Target, a bacterial oxidized purine nucleoside triphosphate hydrolase: MKQATLGFLIKRDENGKISEILLAMKKRGFGKGRINGTGGKVVSGEKIKDCVIRETQEEIAVTMIQPKKFGLIKFRFKYNENFNQDVHFYMCERWEGEPAESEEMKPRWYKIENIPYQKMWPDDKFWMPLFLRDKKITGKILFGENDLILENSIKSTD

Starting binder, a nanobody of 124 residues: QVQLQESGGGLVQAGGSLRLSCAASEHLPDDYAVGWFRQAPGKEREFVAAIEVYDGNTYYADSVKGRFTISRDNAKRTQYLQMSSLKPEDTAVYYCAALIAASRFGLSFKVEYWGQGTQVTVSS

Co-folded model of the target and the binder:
């Protein structure tokens, strides 16, 4: 089973609640214009946590310090099963460097009330609100044709 | 608006090779991929292979991996599917398709344009 990571830098308010999240727009190529976290496919022999650190450094010039896993979602594709994968979700509150625009990605801080779900991937509206309330997430999403979600079992584990 | 024209189908003996071509009527934007699907009689259309227009990343169905190679000539707006070690179960109508991303990391596709299809028949 293919493995991938998705990572998010976050800031907390004075009450310890998540108040801002760093998201990035893909500037070029397949998926251009979509807003996402950082991350990518885990390569052979790579530890999953090292993947999210490496990809975040490559995409926005930031070195995550002690990213914390907050979830695992199984992505399944009814008509394209070769694309099935498990995605490991990480958050990070401390980093070295400043988020920087690259050839591939344009990062921006969003207040949680201003997250642009309509420019993000369709599943994000089902797990992001749970994560933003500091919940750990698990589940499965089954996609059909044209990004139609056929099944959604995303839930908090705590 | 984009039209896709397949060519290169035909009859071939098992173990043989064919090369399918697909020409686009205009340049596809860099956020597209191009690919091939196939449909055998009485079966659902299934994914075969795709190549991203900008980055050149390739994707293959497990049933064809190692036997089929997808490539693209951007100057000619043409994609190629080199099929080798053909088996009777590869018999199908092969459709060219223009795709956009349907999920993050290029893991699924939404088909924007279909070609008309070309028959590939593999005899024993």
């Amino acid at each position: 089973m293919k493995q991938a990571t998705l990572g998010f830098l976050i800031k907390r308010d004075e009450n310890g609640k998540i108040s801002e999240i760093l998201l990035a727009m893909k500037k070029r190529g397949f998926g251009k214009g979509r807003i996402n976290g950082t991350g990518g496919k885990v390569v052979s022999g790579e530890k999953i946590k090292d993947c999210v650190i490496r990809e975040t450094q490559e995409e926005i010039a930031v070195t995550m310090i002690q990213p914390k896993k907050f979830g695992l979602i199984k992505f399944r594709f009814k008509y394209n099963e070769n694309f099935n994968q498990d995605v490991h979700f990480y958050m990070c509150e401390r980093w070295e460097g400043e988020p920087a625009e690259s050839e591939e990605m344009k990062p921006r801080w969003y207040k949680i009330e201003n997250i642009p779900y309509q420019k993000m991937w369709p599943d994000d509206k089902f797990w992001m609100p749970l994560f933003l309330r500091d919940k750990k997430i698990t589940g499965k999403i089954l996609f059909g044709e044209n990004d139609l979600i056929l099944e959604n079992s995303i839930k908090s584990t705590d | 608006q984009v039209q896709l024209q397949e060519s290169g189908g035909g009859l071939v003996q098992a173990g043989g090779s064919l090369r399918l071509s697909c020409a686009a009527s205009e340049h596809l934007p860099d956020d597209y991929a191009v690919g091939w699907f196939r449909q055998a009689p009485g079966k659902e259309r299934e994914f075969v292979a795709a190549i991203e227009v900008y980055d050149g990343n390739t994707y293959y169905a497990d049933s064809v991996k190692g036997r089929f190679t997808i490539s693209r000539d951007n100057a000619k707006r043409t994609q190629y599917l080199q099929m080798s070690s053909l088996k009777p179960e590869d018999t199908a109508v092969y459709y060219c398709a223009a795709l956009i991303a349907a999920s993050r990391f290029g893991l699924s596709f939404k088909v924007e344009y279909w070609g008309q299809g070309t028959q590939v028949t593999v005899s024993s």

The site combines the target's hydrophobic Leu6, Phe30, Phe77, Phe83 and Trp121 with an acidic pair, Asp123 and Asp124, and a loop bearing the basic Arg28 and Lys32. From the binder's CDR3, Arg104 forms salt bridges with the acidic pair, and Phe105 lies against target Leu6. CDR1 and CDR2 meet the basic loop. Residues are numbered sequentially along each chain, not by an antibody scheme. All structures and all effects of mutation described here are computed, not measured.

The first variant, Phe109→Tyr with Glu112→Ala, leaves predicted binding essentially unchanged. On gaining a hydroxyl, the ring at binder position 109 trades its contact with target Phe83 for one with the polar Asn80. Neither residue at position 112 touches the target consistently. The starting sequence remains the working design.

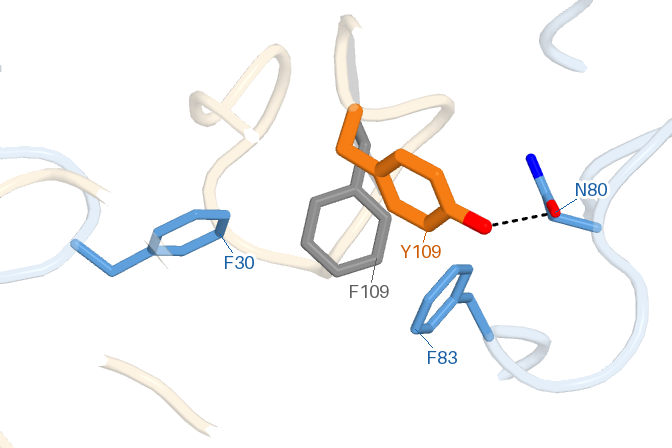
Phe109→Tyr, with the old side chain in gray, the new one in orange, and target Phe30, Asn80 and Phe83 in blue. In every panel, a dashed line is a polar contact in that particular model; the discussion ignores those that don't recur across predictions.

Ala101→Pro with Phe105→Gly is predicted to destabilize the complex severely. In the working design, Ala101 rests against target Phe30 and Trp121, and Phe105 against target Leu6, Gly39 and Gly40. Proline restricts the backbone and glycine removes an entire ring, so either could be responsible. The variant cannot be placed reliably on the target, and it is set aside.

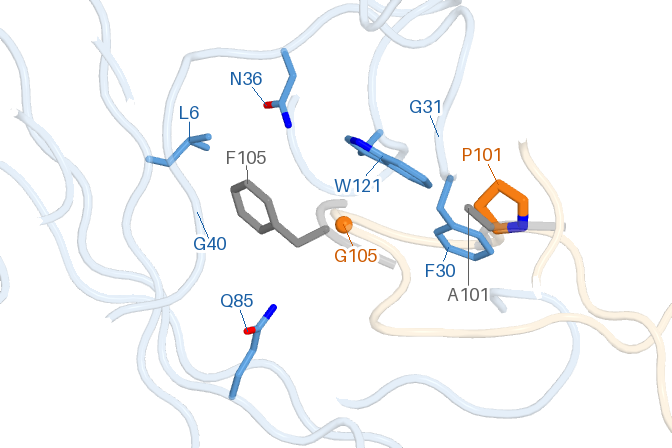
Phe105→Gly and Ala101→Pro, with target residues including Leu6, Phe30, Gln85 and Trp121.

The variant carrying Asp30→Glu and Leu107→Gly comes out ahead in the prediction. Longer by one methylene, Glu30 keeps the salt bridge to target Lys32 and also packs against that residue and Arg28. Position 107 gives up its contacts with target Phe77 and Gln85 and makes a backbone hydrogen bond to Asn80. Meanwhile binder Phe105 gains contact with target Gln85 and Val87, suggesting that removing the leucine lets the ring settle differently. Both mutations enter the working design.

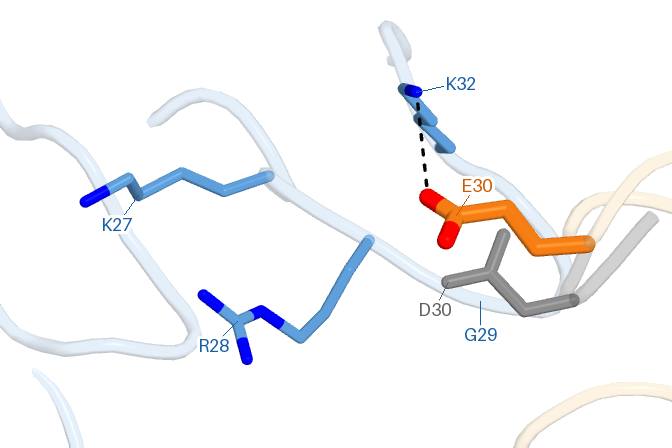
Asp30→Glu beside target Lys27, Arg28, Gly29 and Lys32.

With Glu30→Asp and Asp31→Asn, predicted binding stays about the same. The shortened residue 30 loses its salt bridge to target Lys32, while Asn31 packs against that lysine, which Asp31 only grazed. The salt bridge thus appears dispensable, pointing to Gly107 as the likelier source of the preceding gain, although Asn31 could be compensating. The working design keeps Glu30 and Asp31.

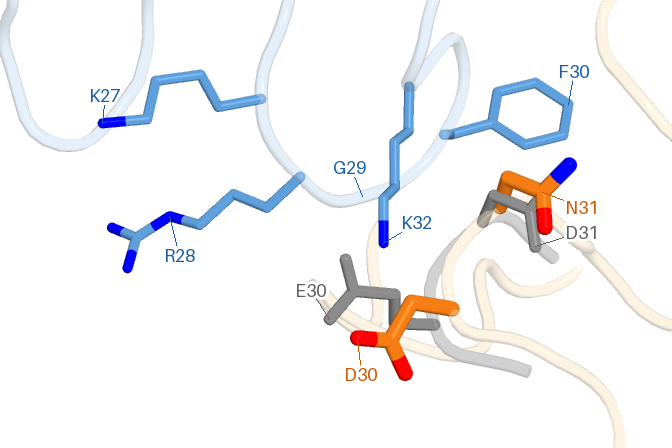
Glu30→Asp and Asp31→Asn, with target Arg28, Phe30 and Lys32 among the residues drawn.

Ser103→Gly with Gly106→Pro gives what is expected to be a weaker binder, and is not retained. Ser103 lies against target Phe77, whereas glycine there only brushes Trp121 and Asp147. Pro106 makes firmer contact with target Phe83 than its predecessor did. Together the mutations move a flexible point within CDR3, so the cost may lie in loop shape as well as in the lost serine contact.

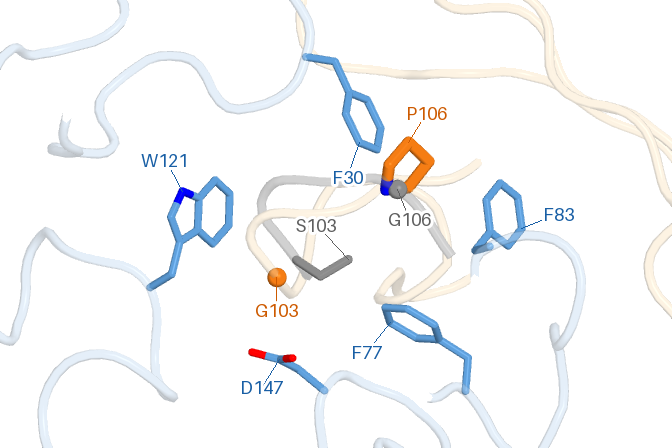
Ser103→Gly and Gly106→Pro amid target Phe30, Phe77, Phe83, Trp121 and Asp147.

When Phe105→Gly is paired with Gly107→Leu, predicted binding is greatly reduced. Phe105 occupies a largely hydrophobic pocket formed by target Ala4, Leu6, Phe75, Gln85 and Val87; glycine offers only a backbone hydrogen bond to Gln85. The restored Leu107 lies against target Phe30 and Phe83, and the hydrogen bond to Asn80 is gone. Vacating the pocket is a plausible major cost, since both variants with Gly105 so far fare badly. The working design stands.

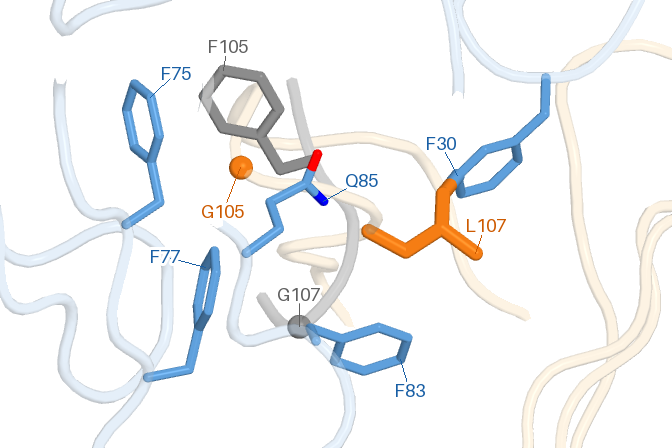
Phe105→Gly and Gly107→Leu near target Phe75, Phe83 and Gln85, with the earlier binder superimposed on the variant's pose.

Ala102→Ile with Ser108→Asn falls far behind in the prediction and is discarded. Ile102 keeps alanine's contact with target Asp147 and adds Asn146, placing a branched hydrocarbon against polar residues. Asn108 preserves serine's hydrogen bond to the backbone of target Gly144 but loses its packing against Phe77. Either position may need a small side chain; this pair cannot show which.

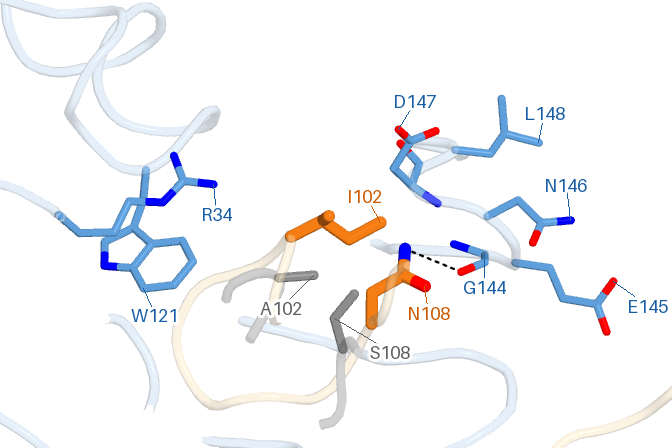
Ser108→Asn and Ala102→Ile alongside target Trp121 and the segment from Gly144 to Leu148.

Introducing Glu52→Tyr and Gly106→Trp is predicted to destabilize the complex greatly. Tyr52 touches target Phe30, as the glutamate did, and Trp106 presses against both Phe30 and Phe83. Elsewhere, binder Ala33, Asp62 and Arg104 lose their packing with target Phe30, Asn82 and Leu6, respectively. Aromatic rings might seem suited to this aromatic surface, but their bulk probably displaces neighbors that already fit. Neither is kept.

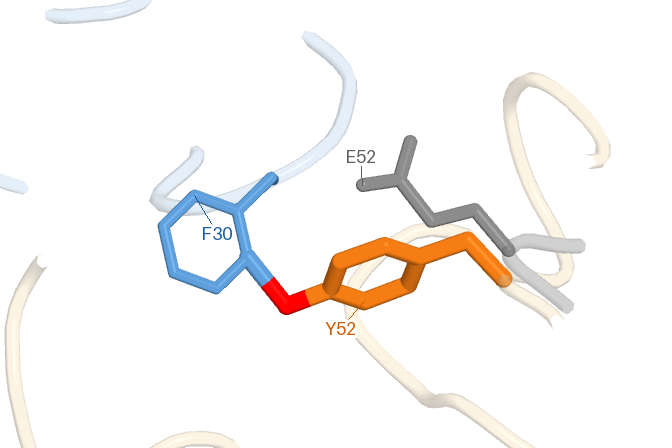
Glu52→Tyr next to target Phe30.

Ala101→Phe with Phe105→Tyr makes little difference to predicted binding. Phe101 meets target Phe30 and Trp121 just as alanine does, so this position appears to have room. Tyr105 stays against target Phe75, Gln85 and Val87, leaving Ala4 and Leu6 and reaching Phe77. The pocket seems to accept either aromatic ring. With no clear gain, the working design is unaltered.

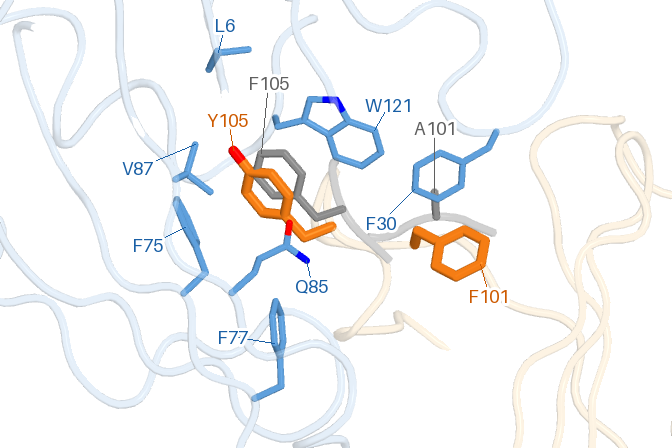
Phe105→Tyr and Ala101→Phe, with target residues including Phe30, Phe75, Val87 and Trp121.

The variant with Arg104→Lys and Phe105→Gly is expected to be a much weaker binder and is dropped. Lysine preserves the salt bridges to target Asp123 and Asp124 but lacks arginine's hydrogen bond to Asn36. Gly105 leaves the pocket unfilled, scarcely reaching target Gln85. Because every variant containing Gly105 has suffered heavily, this result says little about lysine itself.

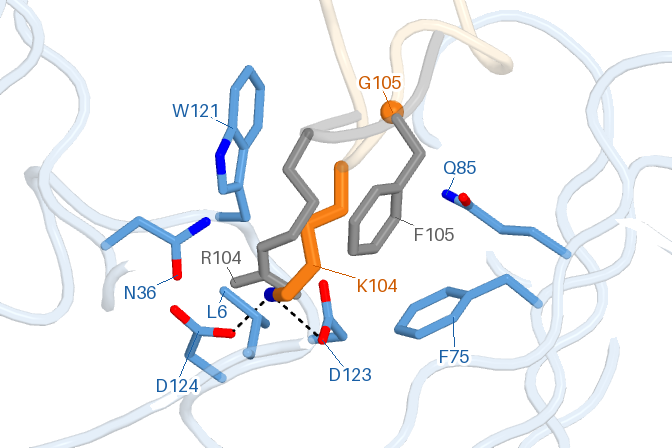
Arg104→Lys and Phe105→Gly, with target Leu6, Asn36, Gln85, Asp123 and Asp124 among those shown.

Ala102→Leu with Lys110→Tyr sharply reduces predicted binding. In the working design, Ala102 sits against target Asp147, and Lys110 makes only glancing contact with target Asn146. No dependable arrangement emerges for the variant, so its contacts cannot be interpreted. A larger hydrophobic residue at 102 again accompanies a large loss, hinting at limited space, and both original residues are retained.

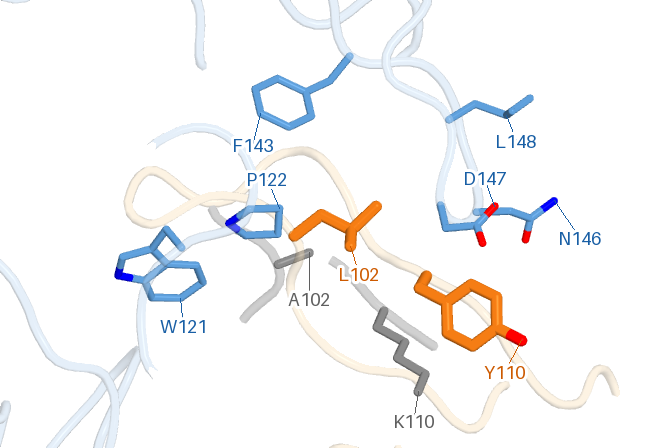
Ala102→Leu and Lys110→Tyr in the vicinity of target Trp121, Asn146 and Asp147.

Leu99→Ile with Ala101→Pro is predicted to stabilize the complex. Ile99 packs against target Phe30, which leucine hardly reached, and Pro101 adds target Gly31 to alanine's contacts with Phe30 and Trp121. Binder Tyr59 also comes against Phe30, and binder Ser108 gains a hydrogen bond to the backbone of target Asn146. Closer enclosure of the target's Phe30 ring is a reasonable explanation. Since proline is accommodated here, its earlier poor showing probably reflects the accompanying Gly105. Both mutations are carried forward.

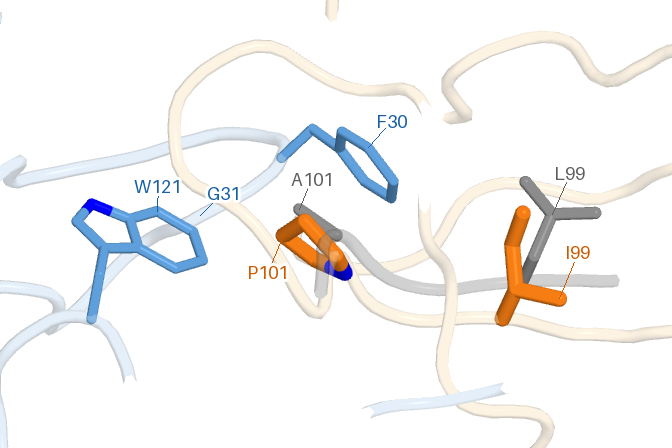
Ala101→Pro and Leu99→Ile with target Phe30, Gly31 and Trp121.

Pro101→Met with Phe109→Gln comes out far behind in the prediction and is not adopted. It replaces the proline lying against target Phe30, Gly31 and Trp121, as well as a phenylalanine that now touches Phe30 and makes a backbone-to-backbone hydrogen bond with target Asn146. The variant's own placement is too uncertain to read. As position 101 has accepted alanine, phenylalanine and proline, suspicion falls more on the loss of the ring at 109.

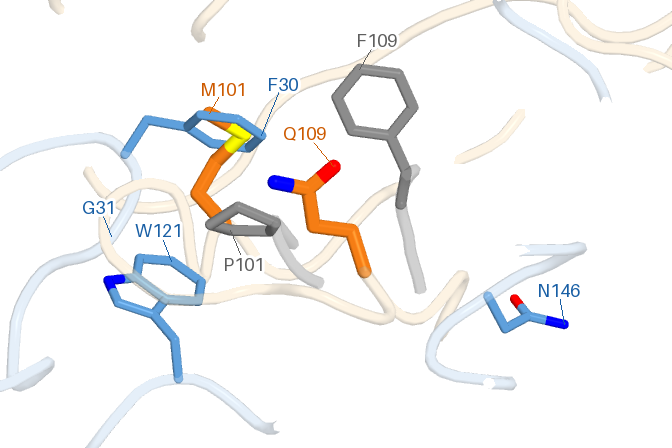
Pro101→Met and Phe109→Gln, overlaid on the earlier design's pose, with target Phe30, Gly31, Trp121 and Asn146.

With Tyr59→Ile and Glu112→Leu, predicted binding is improved. In CDR2, Ile59 keeps tyrosine's contact with target Phe83 but gives up Phe30, while residue 112 still has no consistent partner. Elsewhere, binder Asp62 gains a hydrogen bond to target Asn82, and binder Arg104 packs against target Asn36. Contacts at the mutated positions do not explain the gain, which may be indirect. This variant becomes the working design.

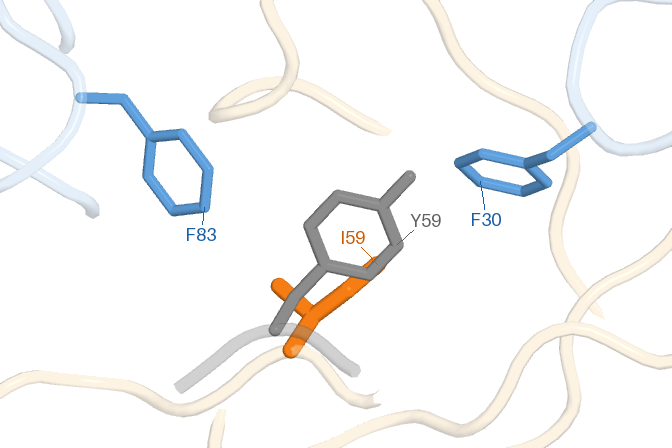
Tyr59→Ile beside target Phe30 and Phe83.

Pro101→Ala with Ser108→Ala comes out roughly level in the prediction. Ala101 loses target Gly31 but holds Phe30 and Trp121. Ala108 still packs against target Phe77 and Phe143, although serine's hydrogen bonds to the backbone of Gly144 and Asn146 are lost. Small size may therefore matter more than the hydroxyl at 108, and proline seems inessential at 101. The working design retains Pro101 and Ser108.

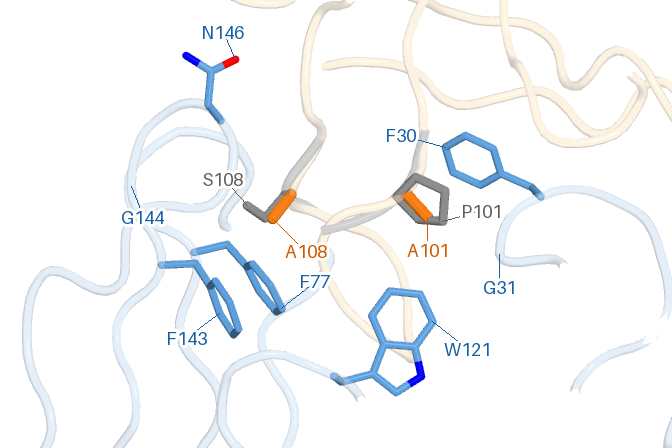
Ser108→Ala and Pro101→Ala, with target residues including Phe30, Phe77, Trp121, Gly144 and Asn146.

Asp31→Gln with Phe109→His is predicted to destabilize the complex markedly and is rejected. Gln31 only skims the target loop where Asp31 packed against Lys32. His109 keeps both the contact with target Phe30 and the backbone hydrogen bond to Asn146. However, binder Asp62 loses its hydrogen bond to target Asn82, and binder Arg104 and Phe105 lose packing with target Asn36 and Phe75, respectively. Taken with the Gln109 result, this suggests that a smaller, more polar residue serves poorly at 109, although neither mutation is tested alone.

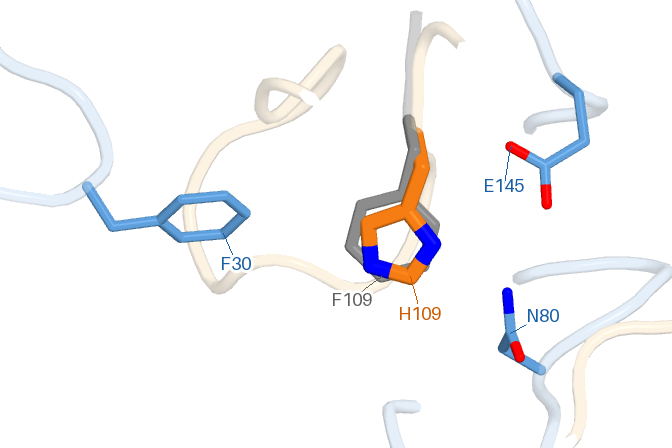
Phe109→His with target Phe30, Asn80 and Glu145.

The best design overall carries Asp30→Glu, Tyr59→Ile, Leu99→Ile, Ala101→Pro, Leu107→Gly and Glu112→Leu. Its interface is modelled with confidence, and it is expected to be a much stronger binder than the starting nanobody.

Final sequence: QVQLQESGGGLVQAGGSLRLSCAASEHLPEDYAVGWFRQAPGKEREFVAAIEVYDGNTIYADSVKGRFTISRDNAKRTQYLQMSSLKPEDTAVYYCAAIIPASRFGGSFKVLYWGQGTQVTVSS

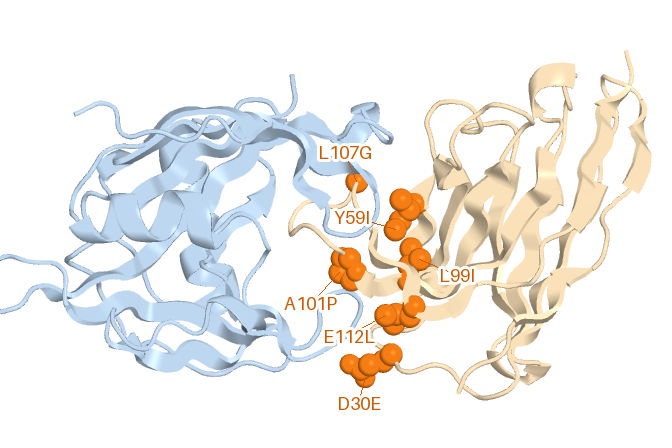
The whole final complex, with the target in pale blue, the binder in pale orange, and side chains that differ from the start as orange spheres.

Against this target, the predictions favor an interface carried by CDR3. Arg104 pairs with target Asp123 and Asp124 and hydrogen bonds to Asn36, while phenylalanine or tyrosine at 105 fills the pocket beside target Phe75 and Val87. Hydrophobic side chains at binder positions 99, 101 and 109 surround target Phe30, with latitude in size at 101 and an apparent preference for a six-membered aromatic ring at 109. Between these anchors, small residues are favored: Ala102, Ser103, glycine at 106 and 107, and serine or alanine at 108. At the periphery, Ile59 against target Phe83 is favored in combination with Leu112, whereas the salt bridge from binder Glu30 seems optional.

The predictions disfavor glycine at binder position 105 most consistently. They also argue against larger aliphatic residues at 102, proline or tryptophan at 106, and glutamine or histidine at 109. Because every variant changes two residues, these preferences are inferences from patterns across pairs of mutations.